A phenylalanine of the target, dihydrofolate reductase from Arthrobacter, lay against both helices of the starting 63-residue minibinder. All structures here were computed, and every change in binding was a prediction rather than a measurement.

Target: MARTLYYVASSLDGYIADENDKLDWLFRFNDAEGVADTYKSFIAGIGAIVMGSQTYKFILEQGGADAWEYGQMPTWVFTHHELPGIAGADITFVRGDISLFHANIVADAGDKDVWVVGGGSLAAQYLDAGLLDELIVTYVPVAIGRGKSLLPVGSATEPAQLLGSRTLGAGMVELSYRFTAAGPGTEADQ

Starting binder: SSSSFSSEAVAALFSKVRSMFRKMLAEYEADDDATDEDRERIIDMFQFLLAQLLALLDDDDDD

Here is the predicted structure of the unmutated complex.
């Protein structure tokens, strides 16, 4: 069964960027043992990509095809704007609730998984809709105090199931969690 | 924060990531003992960092 995955690095205190959208706290670990292997393993299992308008516009601004790293992998861009395609890329532009397109995105992934590129707001929308299956997070051994939240959910989730952990170099760790949908038991407690 | 603020900061970080990638490749090319696996690791590290940059952008805000 195809999984919908969020793959991201975070500070110990749960941020993907500091308040000024910087990653200096991450870049000093750019050669840590095992990190490249996490990406290699992750991307080998991905068959479709989801991103929003700002991520796609950024890629266009960085040169479009020259900045496009995903080849012919099916990519879905959620946007209210009319945006140009990228030569050589397989991009579908959609507007509206992510749940309207989820089955089509999963179908495009085939036997593989769906990567929600993020940021945290898109991932939280997927989670709030019950459509985000797994978080794969690499924790970096620093706290930054404030910034862009890893997962800015509307309300507290149910406990996630730990699927695995992998110790990496320089004090980093990769954790994989499966999200659990709120069940009848949660409502019965109320 | 506004997307123009975030986008400009991300563009500067992207330039840093490209610079780090080029430096790592230059060191690979200068190393007679480097392997195809070493080159793959450099590419995968670049892709890892790029993924983190792309995750910074606020994709639920079309305006």
């Amino acid at each position: 069964m195809a999984r919908t995955l969020y793959y991201v690095a975070s500070s110990l205190d749960g941020y993907i960027a500091d308040e000024n959208d910087k990653l200096d706290w991450l870049f000093r670990f750019n050669d840590a043992e095992g990190v490249a292997d996490t990406y290699k393993s992750f991307i080998a299992g991905i068959g479709a990509i989801v991103m929003g308008s700002q991520t796609y516009k950024f890629i266009l601004e960085q040169g479009g095809a020259d900045a496009w790293e995903y080849g012919q992998m099916p990519t879905w861009v959620f946007t209210h704007h009319e945006l140009p395609g990228i030569a050589g890329a397989d991009i579908t532009f959609v507007r509206g609730d992510i749940s309207l397109f989820h089955a089509n995105i999963v179908a495009d992934a085939g036997d593989k998984d769906v990567w929600v590129v993020g940021g945290g707001s898109l991932a939280a929308q997927y989670l709030d809709a019950g459509l985000l299956d797994e978080l794969i997070v690499t924790y970096v051994p620093v706290a930054i105090g404030r910034g862009k939240s890893l997962l800015p959910v509307g309300s507290a989730t149910e406990p996630a199931q730990l699927l695995g952990s992998r110790t990496l170099g320089a004090g980093m760790v990769e954790l994989s969690y499966r999200f659990t949908a709120a069940g009848p038991g949660t409502e019965a407690d109320q | 924060s506004s997307s123009s603020f975030s986008s400009e900061a991300v563009a500067a970080l992207f330039s840093k990531v490209r610079s780090m990638f080029r430096k790592m490749l230059a060191e690979y090319e200068a190393d007679d003992d480097a392997t195809d696996e070493d080159r793959e690791r450099i590419i995968d590290m670049f892709q890892f960092l790029l993924a983190q940059l792309l995750a910074l952008l606020d994709d639920d805000d079309d305006d």

Each trial modified the parent, the best design up to then. Substituted residues below are the binder's, and the partners they touched are the target's.

The first trial was S3Q/L54I. Ser3 had no lasting contact, while Leu54, in helix 2, touched the target's Thr55, Phe58, Ile59, Tyr70 and Val117. The pair probably left the binder binding less tightly. Gln3 stayed free and Ile54 kept only Phe58 and Val117, suggesting that a β-branched side chain fitted this hollow poorly.

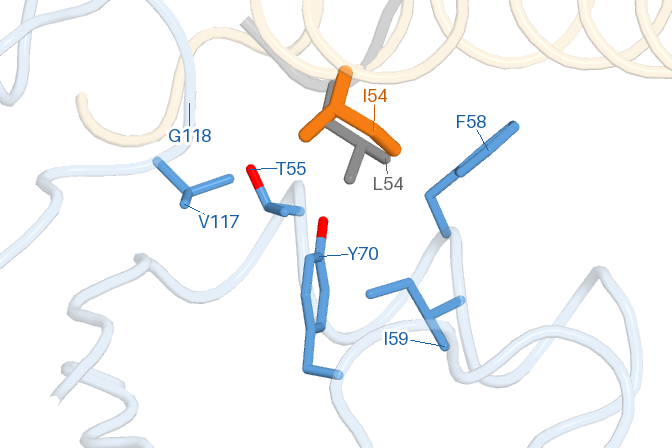
L54I near Thr55, Phe58 and Val117, with the old side chain gray, the new one orange and target residues blue. Only one of the repeated predictions is pictured each time, with dashes for its possible hydrogen bonds; the text follows the consensus of the predictions, so the two can differ.

In K16Q/L53V, Lys16 of helix 1 had formed a salt bridge with Asp24 and rested on Phe27, while Leu53 had grazed Leu23. The variant was predicted to bind more strongly and became the parent. Gln16 kept Phe27, Val53 brushed Leu23 and Phe27, and the binder's Asp58 and Asp59 gained hydrogen bonds. The salt bridge seemed dispensable, but neither substitution could be credited alone.

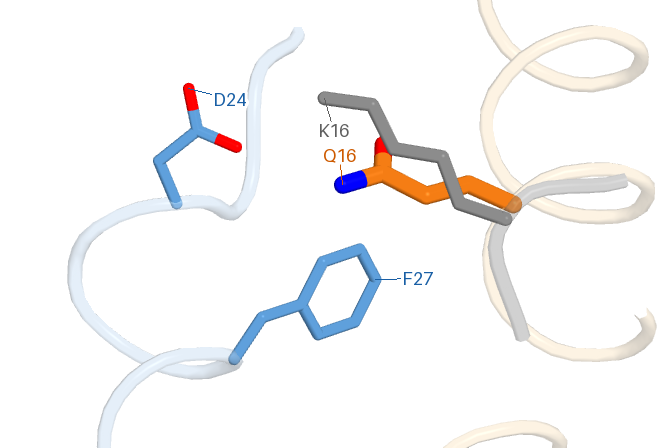
K16Q beside Asp24 and Phe27.

S7W/V10I changed helix 1, where Ser7 skimmed Phe58 and Val10 leaned on it. Modelled binding was essentially unchanged, and the parent stayed. Trp7 spread across Lys57, Phe58 and Glu61, hydrogen-bonding to the last, and Ile10 kept Phe58. The added contact brought no evident benefit.

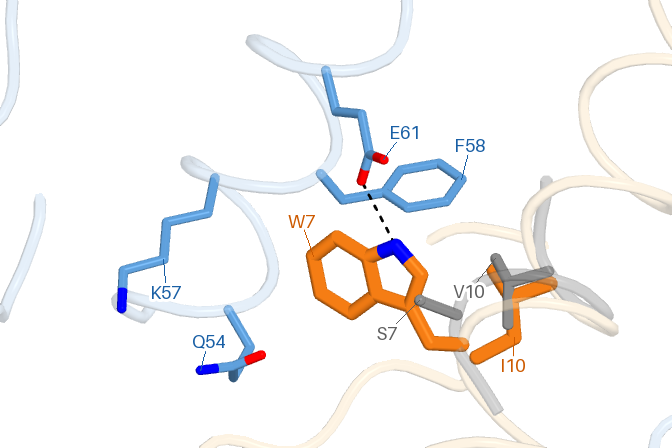
S7W/V10I with Lys57, Phe58 and Glu61.

A11L/L54M replaced Ala11, just within reach of Phe58 and Gln62, and Leu54, now against Phe58 and Val117. The computed result was no real change in affinity. Leu11 remained peripheral and Met54 traded Val117 for Ile59, so a flexible hydrophobic chain seemed acceptable there.

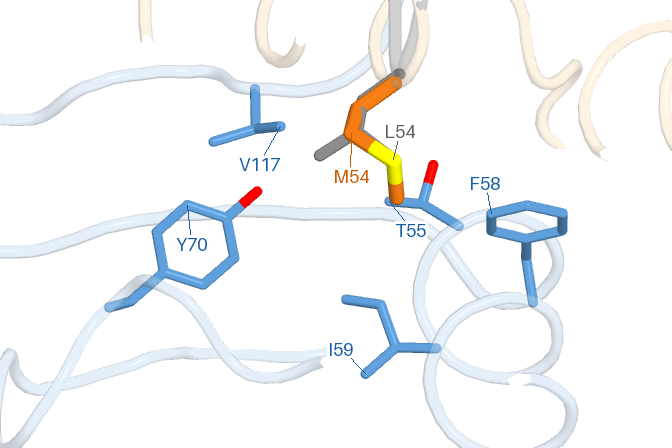
L54M among Phe58, Ile59 and Val117.

V10W/D63Y altered Val10, on Phe58, and the unengaged terminal Asp63. It probably left binding about as tight. Trp10 additionally reached Asp21 and Lys148, and Tyr63 met Gly96, but the loss of the binder's backbone hydrogen bond from Ala55 to the target's Gly119 may have offset this.

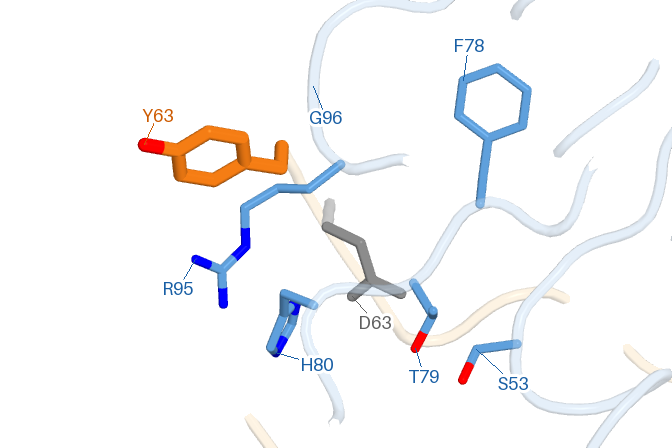
D63Y near His80, Arg95 and Gly96.

In Q16T/F48Y, Gln16 had touched Phe27, and Phe48 of helix 2 had sat against Tyr7, Val35 and Thr138. The variant was expected to bind less strongly than the parent. Thr16 kept Phe27, while Tyr48 exchanged Thr138 for Tyr39. A hydroxyl may have been costly in this largely nonpolar pocket, though Thr16 could also have contributed.

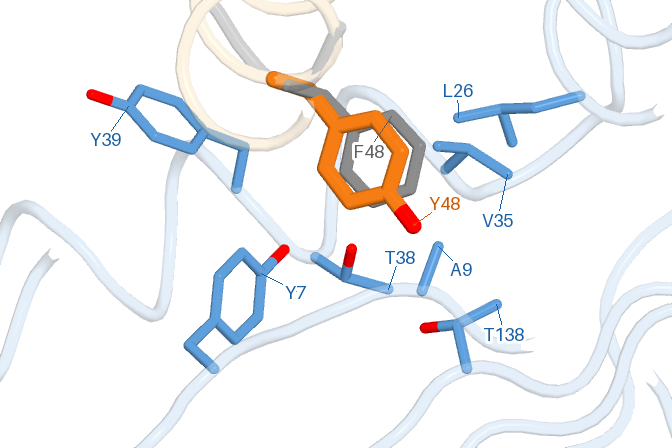
F48Y with Tyr7, Val35, Tyr39 and Thr138.

F14Y/Q52L replaced Phe14, on Phe58 and Gln62, and Gln52, which lay against Val8, Ala9 and Leu26 and hydrogen-bonded to the Ala9 backbone. It showed poorer predicted binding. Both new residues kept their neighbors, but leucine cannot make that bond, a plausible source of the decline.

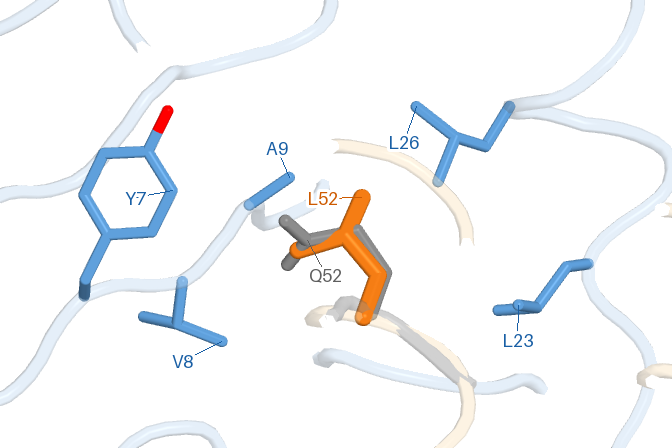
Q52L beside Val8, Ala9 and Leu26.

L54Q/L56K removed two leucines from helix 2, Leu54 on Phe58 and Val117, and Leu56 on Ile16, Ala17, Leu23 and Lys148. The model gave a large loss in affinity. Gln54 hydrogen-bonded to Tyr70 but left both former partners, and Lys56 gave up Ile16 and Leu23 while approaching Asp21. Polar groups apparently could not replace the hydrophobic packing.

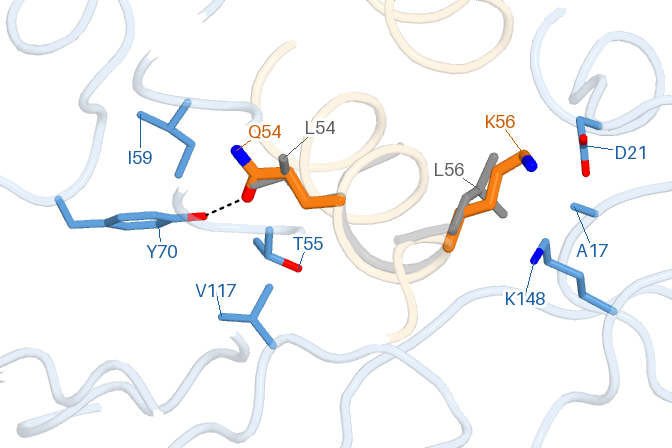
L54Q/L56K with Ala17, Asp21, Tyr70 and Lys148.

V10I/M45Q revisited Val10, on Phe58, and changed Met45, on Asn30 and Val35. The binder probably held the target about as tightly as before. Ile10 again kept Phe58, while Gln45 touched Ala36 and hydrogen-bonded to the Asn30 backbone, perhaps an even exchange for methionine's packing.

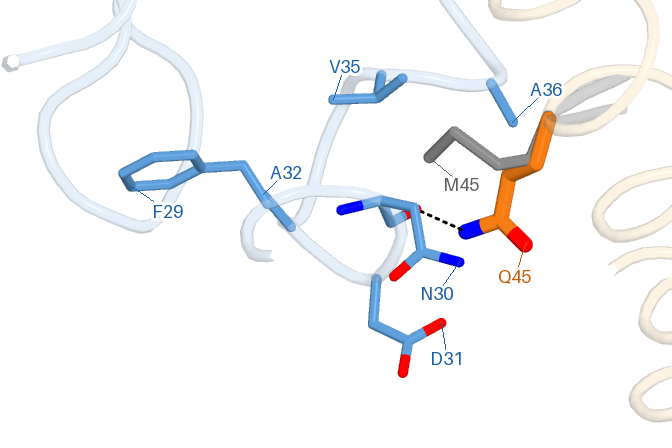
M45Q near Asn30, Val35 and Ala36.

Q52D/L54I changed Gln52, bonded to the Ala9 backbone, and Leu54, on Phe58 and Val117. This variant was computed to bind far less strongly. Asp52 retained the hydrogen bond but lost Val8, and Ile54 kept both partners. Burying a carboxylate among nonpolar residues was a likely cost, possibly compounded by the isoleucine.

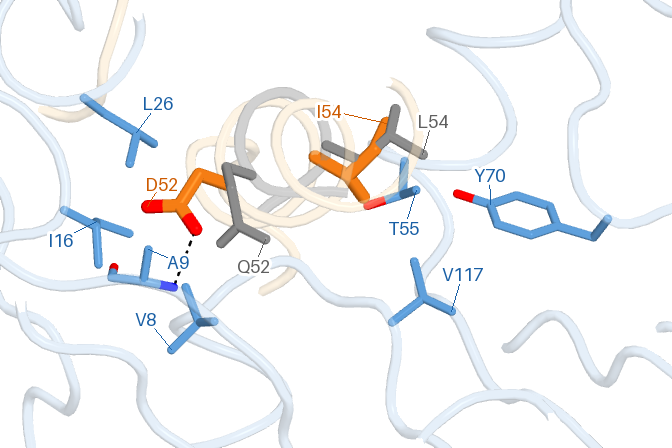
Q52D/L54I with Val8, Ala9, Leu26 and Val117.

In L50F/D61E, Leu50 had rested on Glu69, and Asp61 in the tail had hydrogen-bonded to Gln54. Predicted binding stayed about level. Phe50 still lay on Glu69 and Glu61 had no steady partner, suggesting that the tail's bond mattered little.

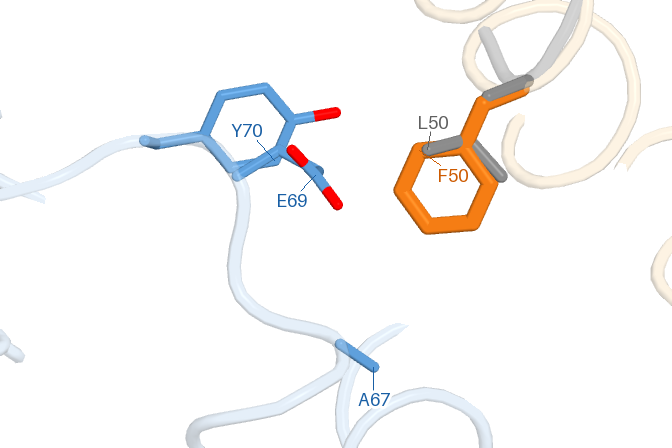
L50F beside Ala67, Glu69 and Tyr70.

S7E/L57G replaced Ser7, at the edge of Phe58, and Leu57, which followed helix 2 and covered Thr55 and Phe58. The calculation indicated a gain in affinity, and this became the parent. Gly57 made a backbone hydrogen bond with Gly119, and the binder's Arg18 gained hydrogen bonds to Gln62. Glu7 sat close to the like-charged Glu61, hardly an obvious benefit. Glycine may have let the chain settle differently, although no trial separated the two substitutions.

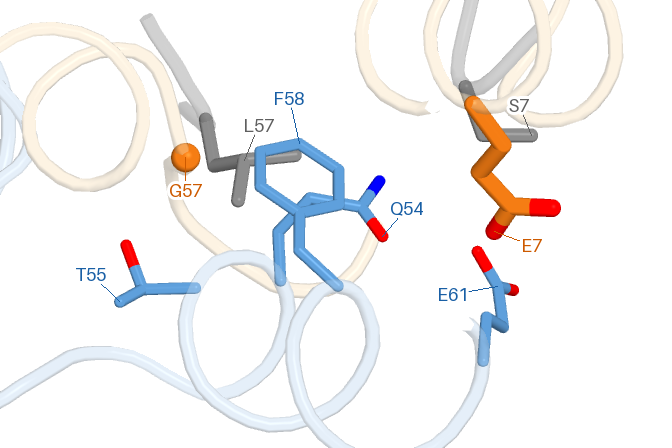
S7E/L57G with Thr55, Phe58 and Glu61.

F21R/M24Q changed helix 1, where Phe21 had no steady target contact and Met24 touched Asn30. It probably weakened binding. Arg21 formed a salt bridge with Glu69, but Gln24 left Asn30 and the binder's Phe14 slipped off Phe58. The old hydrophobic residues may have helped position the helix.

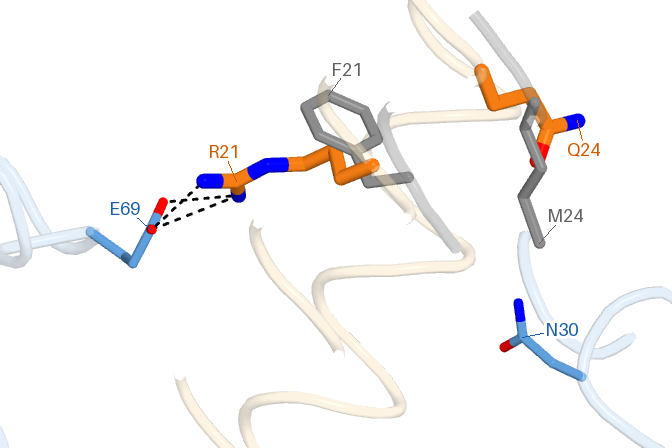
F21R/M24Q with Asn30 and Glu69.

A55L/G57H enlarged Ala55, which skirted Val8, Ile16 and the target's glycines 118 to 120, and Gly57, bonded to Gly119. Binding was predicted to be weaker than the parent's. Leu55 reached Tyr6 and Val8, and His57 covered Gln54, Thr55 and Phe58, but position 57 lost its Gly119 bond and the binder's Arg18 lost Gln62. The bulk may have displaced the backbone.

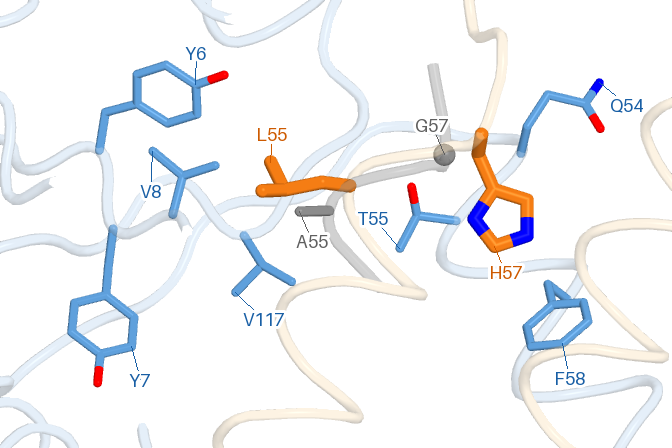
A55L/G57H with Tyr6, Val8, Thr55 and Phe58.

Y28W/D44N replaced Tyr28, which had no lasting contact, and Asp44, on Ala36 and Lys40. It showed much the same modelled binding. Trp28 remained unengaged and Asn44 added Tyr39, so the charge at position 44 appeared unnecessary.

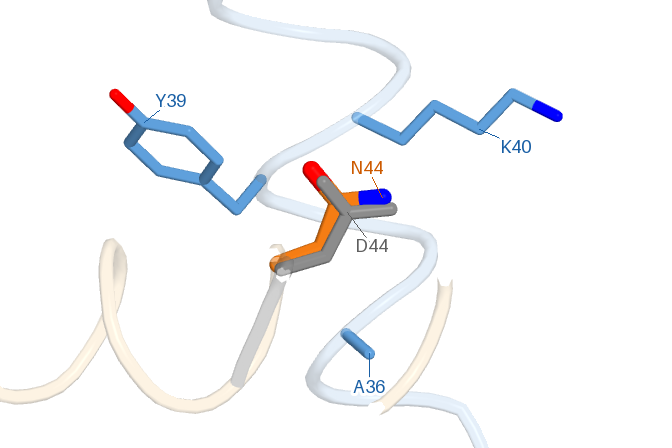
D44N near Ala36, Tyr39 and Lys40.

The best design carried K16Q/L53V and S7E/L57G, and was predicted to bind far better than the start, with a confidently modelled interface.

Final binder: SSSSFSEEAVAALFSQVRSMFRKMLAEYEADDDATDEDRERIIDMFQFLLAQVLALGDDDDDD

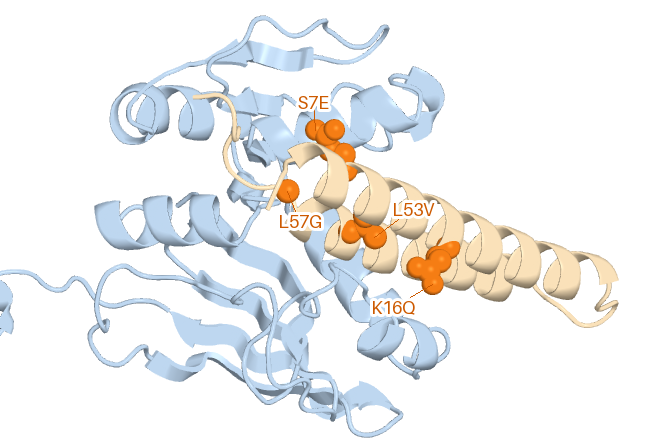
The final complex, with the target pale blue, the binder pale orange and side chains differing from the start as orange spheres.

The predictions favored a mostly hydrophobic helix 2 with one neutral polar anchor. That meant Phe48 against the target's Tyr7 and Val35, Gln52 bonded to the Ala9 backbone, leucine or methionine at binder position 54, and Leu56 against Ile16 and Leu23. Small residues at binder positions 55 and 57 suited the region around the target's Gly119. In helix 1, Val10 and Phe14 covered the target's Phe58, while Leu13, Val17 and Met20 covered its Phe27.

Binder positions 7, 10, 44, 45 and 50 tolerated the changes tried. The predictions disfavored variants with tyrosine at 48, leucine or aspartate at 52, isoleucine or glutamine at 54, lysine at 56, polar residues at 21 and 24, or bulk at 55 and 57. Since all substitutions came in pairs, these preferences for individual positions remained inferences.